A nanobody against a putative translation initiation inhibitor from Leucobacter

The binder covers one side of a target helix that carries both acidic and basic side chains, together with the turn at the end of that helix. At its edges it reaches a short stretch near the target's N-terminus and the loop at its C-terminus. The target is a putative translation initiation inhibitor from Leucobacter, possibly just one domain of it, and the binder is a nanobody of 122 residues.

Target sequence: MTASRIHRYPVDTGAALSAEFTVLDGTAYFTVIPSAPGGGLSDGGILAQSEAVFDNLERKLAKIGAELASIAQMTIYLVDIGETRAAFNEVYARRMPQGRMPIRCAVGVAALARPDMLVEVSAVAEVPDTEG

Starting binder sequence: QVQLVESGGGSVQAGGSLRLSCAASGSNFIIRLMGWYRQAPGKQRELVAAINSAGRLFYADFVKGRFTISRDNAKNTVYLQMNSLKPEDTAVYYCKAAITYLSDPYRLYAYWGQGTQVTVSS

Computed backbone of the complex, before any changes:
């Protein structure tokens, strides 16, 4: 008899529609939105939201003992991509580790889950677990 | 090979304080992330606090300002000052370091301490 190999955080999501992140075979899966530390979305348009996305990526990665370079794949959803992509990329280039970039895909979408949300990121990351 | 040496665990009454220490030994490496994770019996291991190579601090929501992580870069050591301890903080606390060796800058290695018991009684 075999238990599920998916580790969820939290273990029981209760009434929530999503886990904070999941881990399967040393690979973590999660999304981030540009939430501010006090709640709500980060104020200040695409530049502020992009900074918040990277802050939130780092926060989730720290929970699995990882860093931005641990991200293997990043999917970037942008509202009004023709107007938002350049600003997002400016923040991305500064925040992401030069020489250790993930594969990535940036996609324009008509809307995200909140009316003022301009960016959301889906990430697949390696959980660093070396047994010596 | 990097080894982590933990100290500072023990038993205290609720409201008390403990200070944990973890030193990374070895040479020719960069610490990318170092910090503390805890596990209570029957629970998942969870982040308590960590600090990355840029000096950014990460705390779990349950910490709520009660714990402070700090680092002495000269000694490759992190400290966790735990104040206002609650019985819910009772767990084994593990130091973890995520490391890049200078000879292999593209691979991230993770090392765990042996764990130190923290017990907070009512």
């Amino acid at each position: 008899m075999t238990a599920s190999r998916i580790h969820r955080y939290p273990v029981d999501t209760g009434a929530a529609l999503s886990a904070e992140f999941t881990v399967l075979d040393g690979t973590a899966y999660f999304t981030v939105i540009p939430s501010a530390p006090g709640g709500g979305l980060s104020d200040g348009g695409i530049l502020a939201q992009s900074e918040a996305v990277f802050d939130n990526l780092e926060r989730k990665l720290a929970k699995i003992g990882a860093e931005l370079a641990s991200i293997a794949q990043m999917t970037i959803y942008l509202v009004d991509i023709g107007e938002t992509r350049a600003a997002f990329n400016e923040v991305y280039a500064r925040r992401m580790p030069q020489g250790r970039m993930p594969i990535r895909c940036a996609v324009g979408v008509a809307a995200l889950a909140r009316p003022d949300m301009l960016v959301e990121v889906s990430a697949v990351a390696e959980v660093p677990d070396t047994e010596g | 090979q990097v080894q982590l040496v933990e100290s500072g665990g023990g038993s205290v009454q609720a409201g008390g304080s403990l200070r944990l220490s973890c030193a990374a030994s070895g040479s020719n490496f960069i610490i990318r992330l170092m910090g503390w994770y805890r596990q209570a019996p029957g629970k998942q291991r969870e982040l308590v606090a960590a600090i990355n190579s840029a000096g950014r601090l990460f705390y779990a929501d349950f910490v709520k300002g009660r714990f402070t992580i700090s680092r002495d870069n000269a000694k490759n050591t992190v400290y966790l000052q735990m104040n206002s301890l609650k019985p819910e903080d009772t767990a084994v606390y593990y130091c973890k370091a995520a490391i890049t060796y200078l000879s292999d800058p593209y691979r991230l290695y993770a090392y765990w301490g042996q764990g130190t018991q923290v017990t907070v009684s009512s």

Every structure and binding outcome here comes from computation, and none from experiment. Residues are numbered sequentially along each chain, without an antibody numbering scheme.

In the starting model, the binder's framework residues Y37 and L47 meet the end of the helix, around target A62 to G65, while framework Q44 reaches target R8 to V11. Of the binder's three variable loops, CDR1 lies near target G65 and E67, CDR2 runs along the helix, and CDR3 extends toward target R100 and P128. Each trial makes one swap in the running best, which at first is the starting design.

Trial 1. With R56N in CDR2, the binder is predicted to bind the target far less readily, and the starting design stays. The binder's arginine lies against target D55 and E58, forms salt bridges with both, and hydrogen-bonds to the backbone of D55. It does this despite the like charges of target R59 and R95 nearby. Asparagine is shorter and neutral, and the variant cannot be placed on the target reliably, so there are no new contacts to read. The likely cause is the loss of a long, positive side chain able to serve two acids at once.

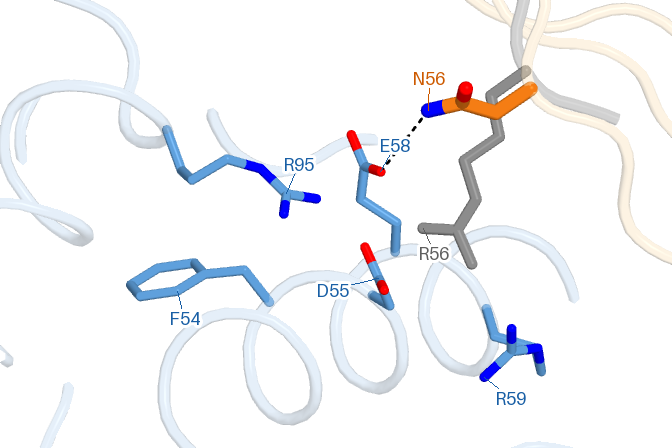
R56N near target F54, D55, E58, R59 and R95, with the old side chain in gray, the new one in orange and the target's residues in blue. Each close-up shows one of several predicted models, with close polar atoms joined by dashes; some don't hold up in repeat predictions, and the text doesn't count them.

Trial 2. The P105E variant, changed in CDR3, shows much poorer predicted binding and is dropped. The binder's proline only grazes target R100, and with glutamate the model finds no trustworthy arrangement of the complex. Losing so light a contact hardly explains the result. Proline restricts the backbone, so it may hold CDR3 in a useful shape. An added negative charge may also be unwelcome in a loop that approaches acidic parts of the target.

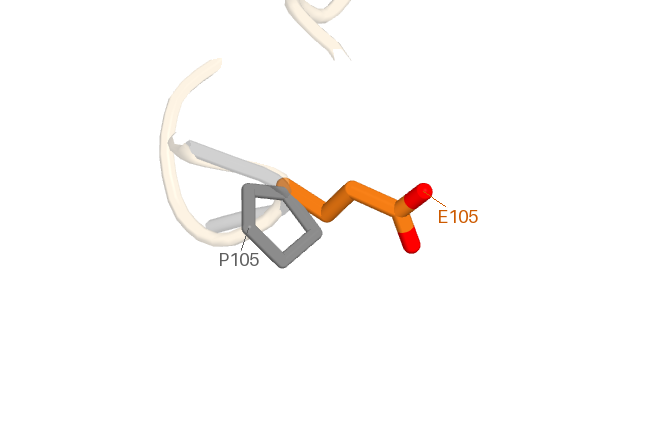
P105E, with the variant laid onto the earlier design's pose and no target residue close enough to be drawn.

Trial 3. Set the L33I variant against the running best, and the variant is predicted to bind tighter. This CDR1 swap is carried forward. Leucine rests against target G65, whereas isoleucine touches target A62 and A66. These small residues leave the end of the helix open to a nonpolar side chain. Isoleucine is the same size as leucine but branches closer to the backbone, which may suit the shallow surface in this version of the binder.

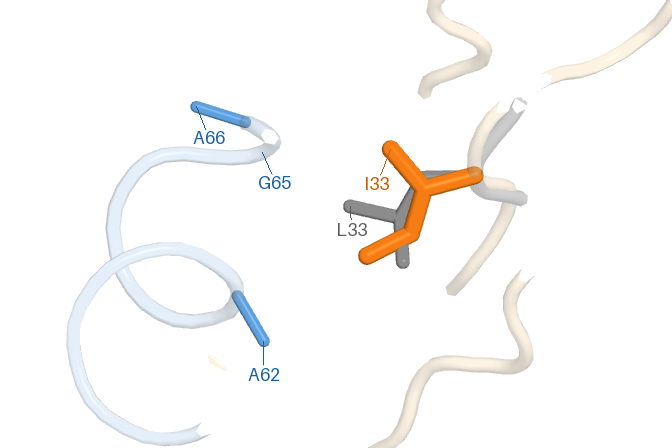
L33I beside target A62, G65 and A66.

Trial 4. A54G, in CDR2, gives a binder expected to bind more strongly than the running best, and it joins L33I. Neither the alanine nor the glycine keeps any steady contact with the target, so the contacts do not explain the gain. Glycine permits backbone angles that other residues find costly, and it might ease the turn that leads to binder R56 and F58.

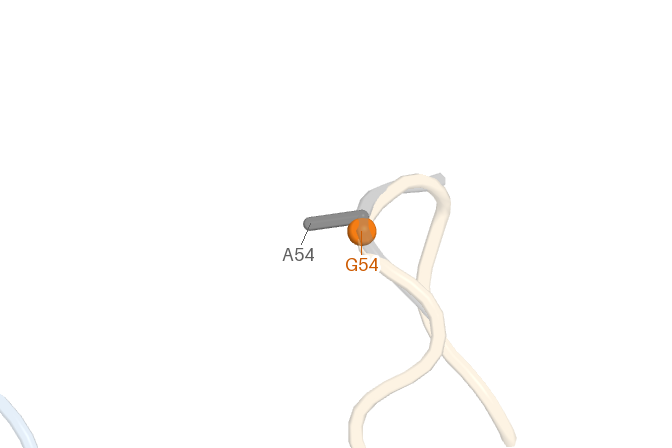
A54G, with no target residue close enough to be drawn.

Trial 5. With Y109R in CDR3, the binder is predicted to bind the target more readily, and the running best becomes L33I/A54G/Y109R. The tyrosine has no lasting contact with the target, but the arginine lies along target E131 and forms a salt bridge with it. Binder R107 also gains a salt bridge, to target D129, and binder Y37 gains a hydrogen bond to the backbone of target K63. Binder I33 shifts from target A66 to G65. In exchange, binder K96 loses a hydrogen bond to the backbone of target P128, and binder A110 no longer rests against target D129. The gain plausibly comes from matching the target's acidic tail with positive charge.

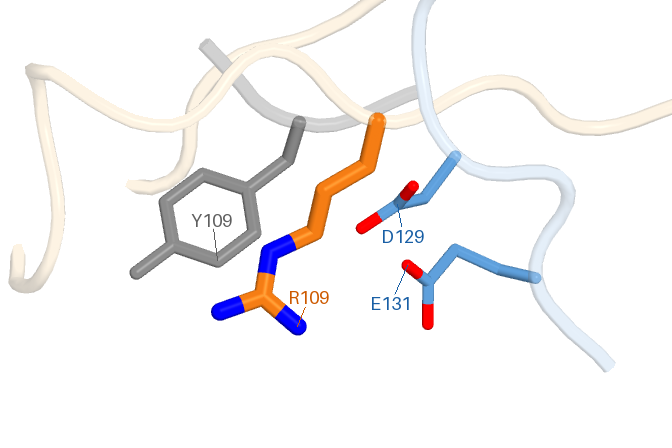
Y109R beside target D129 and E131.

Trial 6. The L102P variant shows essentially unchanged predicted binding, so the running best keeps its leucine. Neither residue at this CDR3 position engages the target steadily. Proline removes a backbone hydrogen-bond donor and limits the shapes a loop can take, so the result suggests that this part of the loop is fairly forgiving.

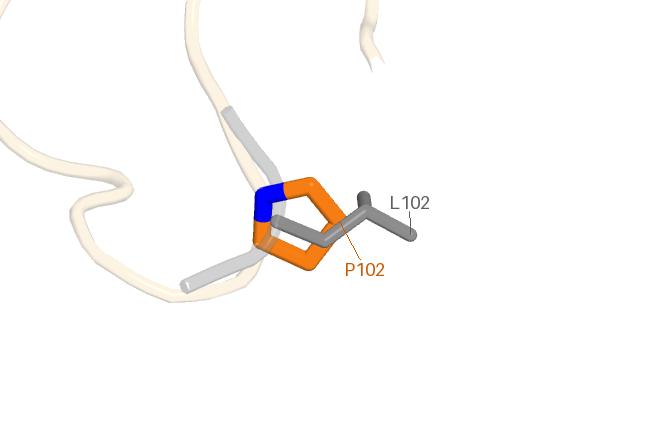
L102P, with no target residue close enough to be drawn.

Trial 7. Compared with the running best, the I33M variant is predicted to bind far more weakly, and isoleucine stays. Methionine touches the same target residues, A62 and G65, while binder Y37 loses its hydrogen bonds to the backbone of target K63 and G65. A longer, unbranched and more flexible side chain may seat less well on the end of the helix. That is only an inference, since its own contacts give no sign of so large a drop.

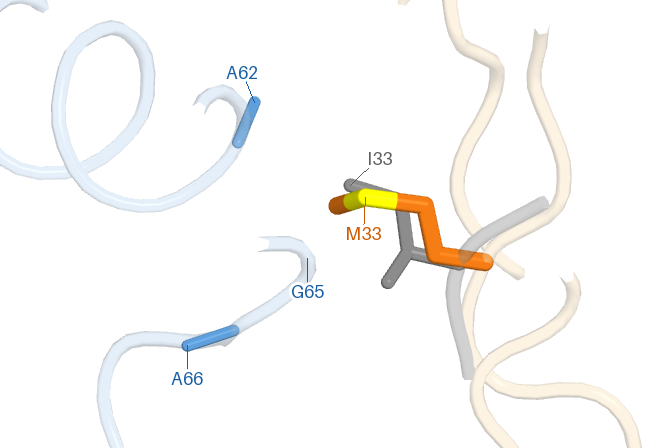
I33M beside target A62, G65 and A66.

Trial 8. N52Y, in CDR2, gives a binder expected to bind more weakly than the running best, and it is not kept. The asparagine just brushes target E58. Tyrosine reaches target A62 and E67 and hydrogen-bonds to the backbone of A66. Meanwhile binder I33 trades target A62 and G65 for A66, binder R32 stops lying against target E67, and binder Q44 picks up target P10. The large ring seems to compete for surface that CDR1 already covers. A residue can thus gain contacts of its own while the interface as a whole suffers.

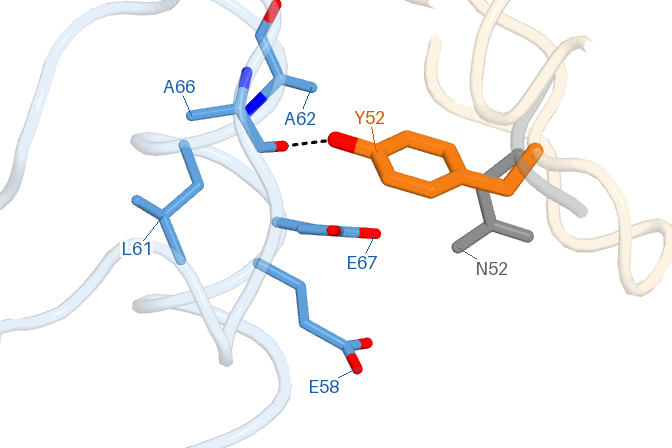
N52Y among target E58, L61, A62, A66 and E67.

Trial 9. With L108H in CDR3, the binder is predicted to bind the target far less readily, and the swap is discarded. Leucine sits against target P128, a natural pairing of two nonpolar side chains. The histidine variant yields no dependable model of the complex. Its flat, polar ring is probably a poor substitute for leucine in both shape and chemistry.

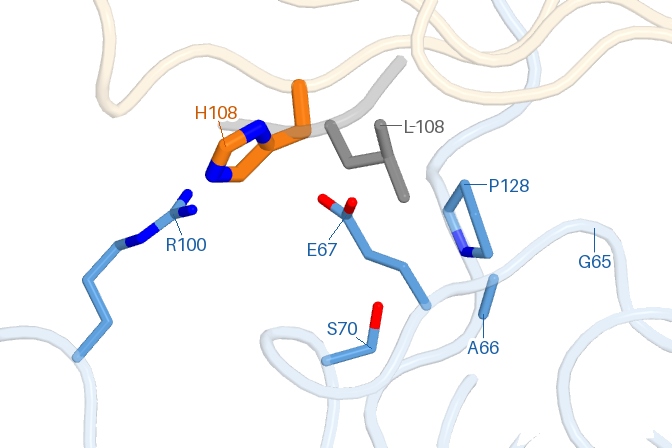
L108H, with the variant laid onto the earlier design's pose, near target G65, A66, E67, S70, R100 and P128.

Trial 10. The L108V variant shows much poorer predicted binding, so leucine remains. Valine still touches target P128, but the interface shifts around it. Binder R32 and R107 lose their salt bridges to target E67 and D129, respectively, and binder Y37 loses its hydrogen bond to the backbone of target K63. New contacts from binder I33 to target A66 and from binder K96 to target G65 do not make up the difference. Taken with the histidine result, this suggests that the position needs leucine's reach and shape as well as its nonpolar character.

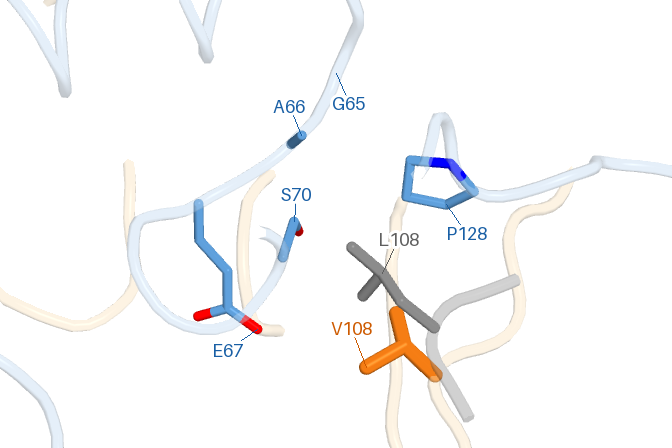
L108V near target G65, A66, E67, S70 and P128.

Trial 11. Set the F58K variant against the running best, and the variant is predicted to bind far more weakly. The binder keeps its CDR2 phenylalanine, whose ring lies across target E58, R59 and A62. With lysine, the binder cannot be positioned with any confidence. Lysine could in principle pair with target E58, but it gives up the broad ring and brings a positive charge toward target R59 and K63. Charged residues also have nonpolar stems, and covering those appears to matter here.

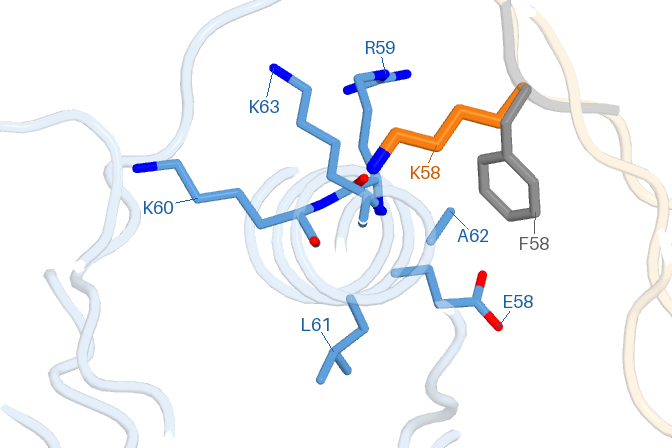
F58K, with the variant laid onto the earlier design's pose, beside target E58, R59, K60, L61, A62 and K63.

Trial 12. R107Y, in CDR3, gives a binder expected to bind much more weakly than the running best, and it is set aside. In the running best, this arginine forms salt bridges with both target D129 and E131. Tyrosine is neutral and can make neither, and no reliable complex emerges for the variant. The result agrees with trial 5, since at both positions the predictions prefer arginine to tyrosine beside the acidic tail.

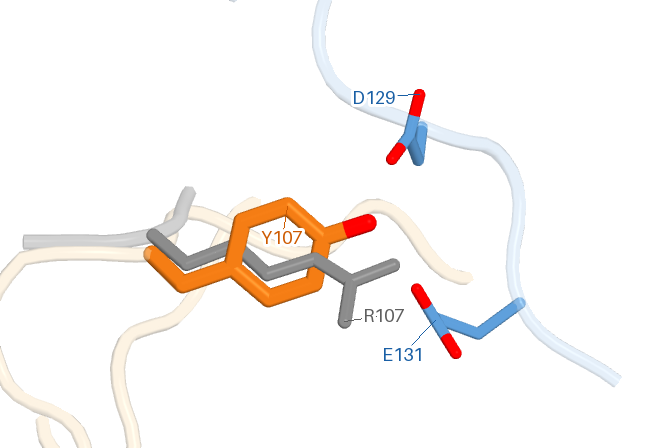
R107Y, with the variant laid onto the earlier design's pose, beside target D129 and E131.

Trial 13. With I33L, which restores the starting residue, the binder is predicted to bind the target about as before, and the running best keeps isoleucine. Leucine touches target A62 and G65 just as isoleucine does. Binder Y37 loses its hydrogen bonds to the backbone of target K63 and G65, the same pair lost with methionine, so that loss alone cannot explain trial 7. The advantage of isoleucine in trial 3 is not evident now that A54G and Y109R are present. Both branched residues are acceptable in this setting, while unbranched methionine is not favored.

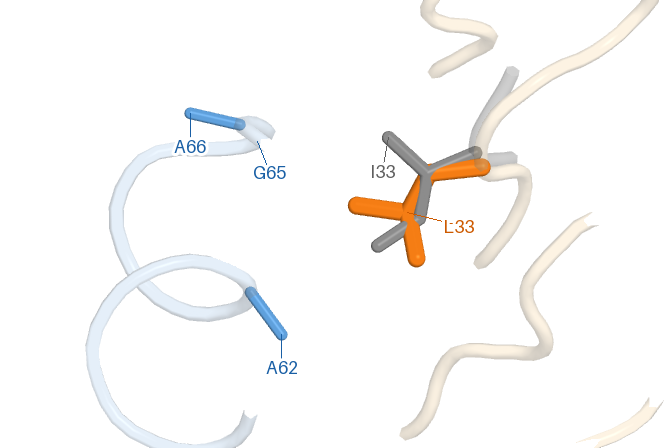
I33L beside target A62, G65 and A66.

Trial 14. The R56S variant shows much poorer predicted binding and is not adopted. Serine makes only glancing contact with target E58. Gone are the binder arginine's salt bridges to target D55 and E58 and its hydrogen bond to the backbone of D55. Two short, neutral, polar replacements have now fared badly here, which supports the inference that the site needs length and positive charge, although these swaps do not separate the two.

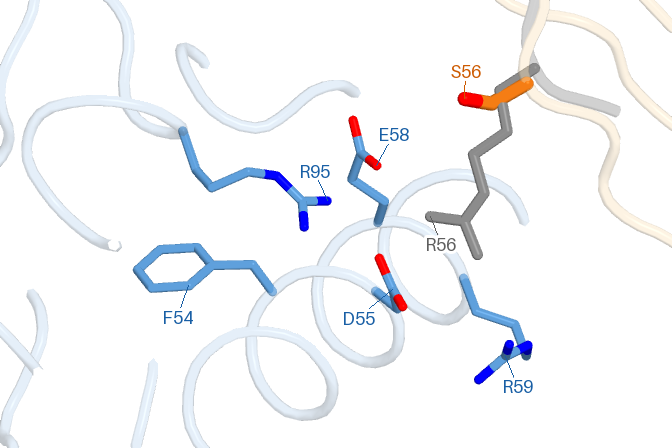
R56S near target F54, D55, E58, R59 and R95.

Trial 15. Compared with the running best, the Y106Q variant is predicted to bind about the same, so this CDR3 tyrosine stays. Its ring rests against target R100, which glutamine scarcely reaches, and the variant also loses the hydrogen bond from binder Y37 to the backbone of target K63. Aromatic rings often pair well with arginine, but this particular contact appears to contribute little.

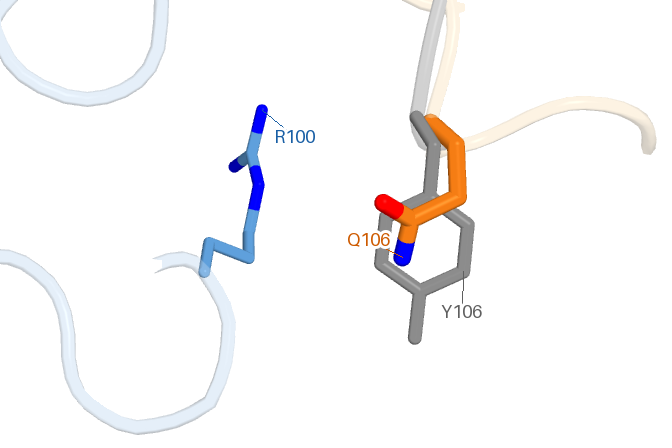
Y106Q beside target R100.

The best design overall is L33I/A54G/Y109R. It is predicted to bind far better than the starting design, though confidence in its modelled interface is only moderate.

Final binder sequence: QVQLVESGGGSVQAGGSLRLSCAASGSNFIIRIMGWYRQAPGKQRELVAAINSGGRLFYADFVKGRFTISRDNAKNTVYLQMNSLKPEDTAVYYCKAAITYLSDPYRLRAYWGQGTQVTVSS

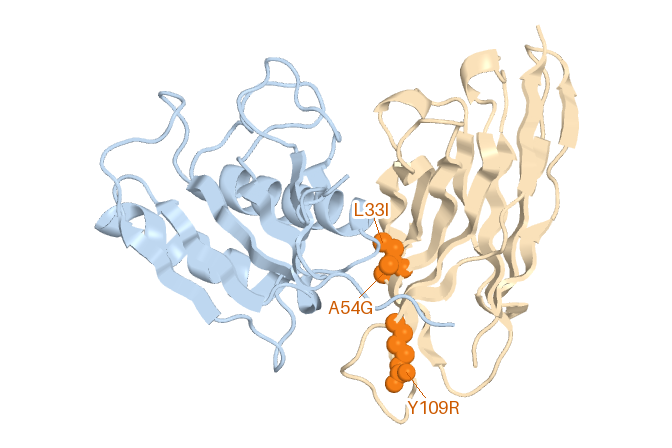
The whole final complex, with the target in pale blue, the binder in pale orange and the side chains that differ from the start as orange spheres.

The predictions favor a binder that brings positive charge to two acidic patches on this target. Binder R56 serves target D55 and E58 on the helix, while binder R107 and R109 serve the tail at target D129 and E131. Between these patches they favor well-fitted nonpolar side chains: the ring of binder F58 over target E58, R59 and A62, isoleucine or leucine at binder position 33 against target A62 and G65, and binder L108 against target P128. Proline at binder position 105 and glycine at 54 are also preferred, perhaps for their effects on loop shape. Binder R32, Y37, Q44, L47, K96, A110 and Y111 contact the target in the final model too, but no trial tests them.

The predictions argue against short neutral residues at binder position 56, tyrosine at 52 or 107, lysine at 58, methionine at 33, glutamate at 105, and either histidine or valine at 108. Binder positions 102 and 106 look more tolerant, each accepting the one swap tried with little change in predicted binding.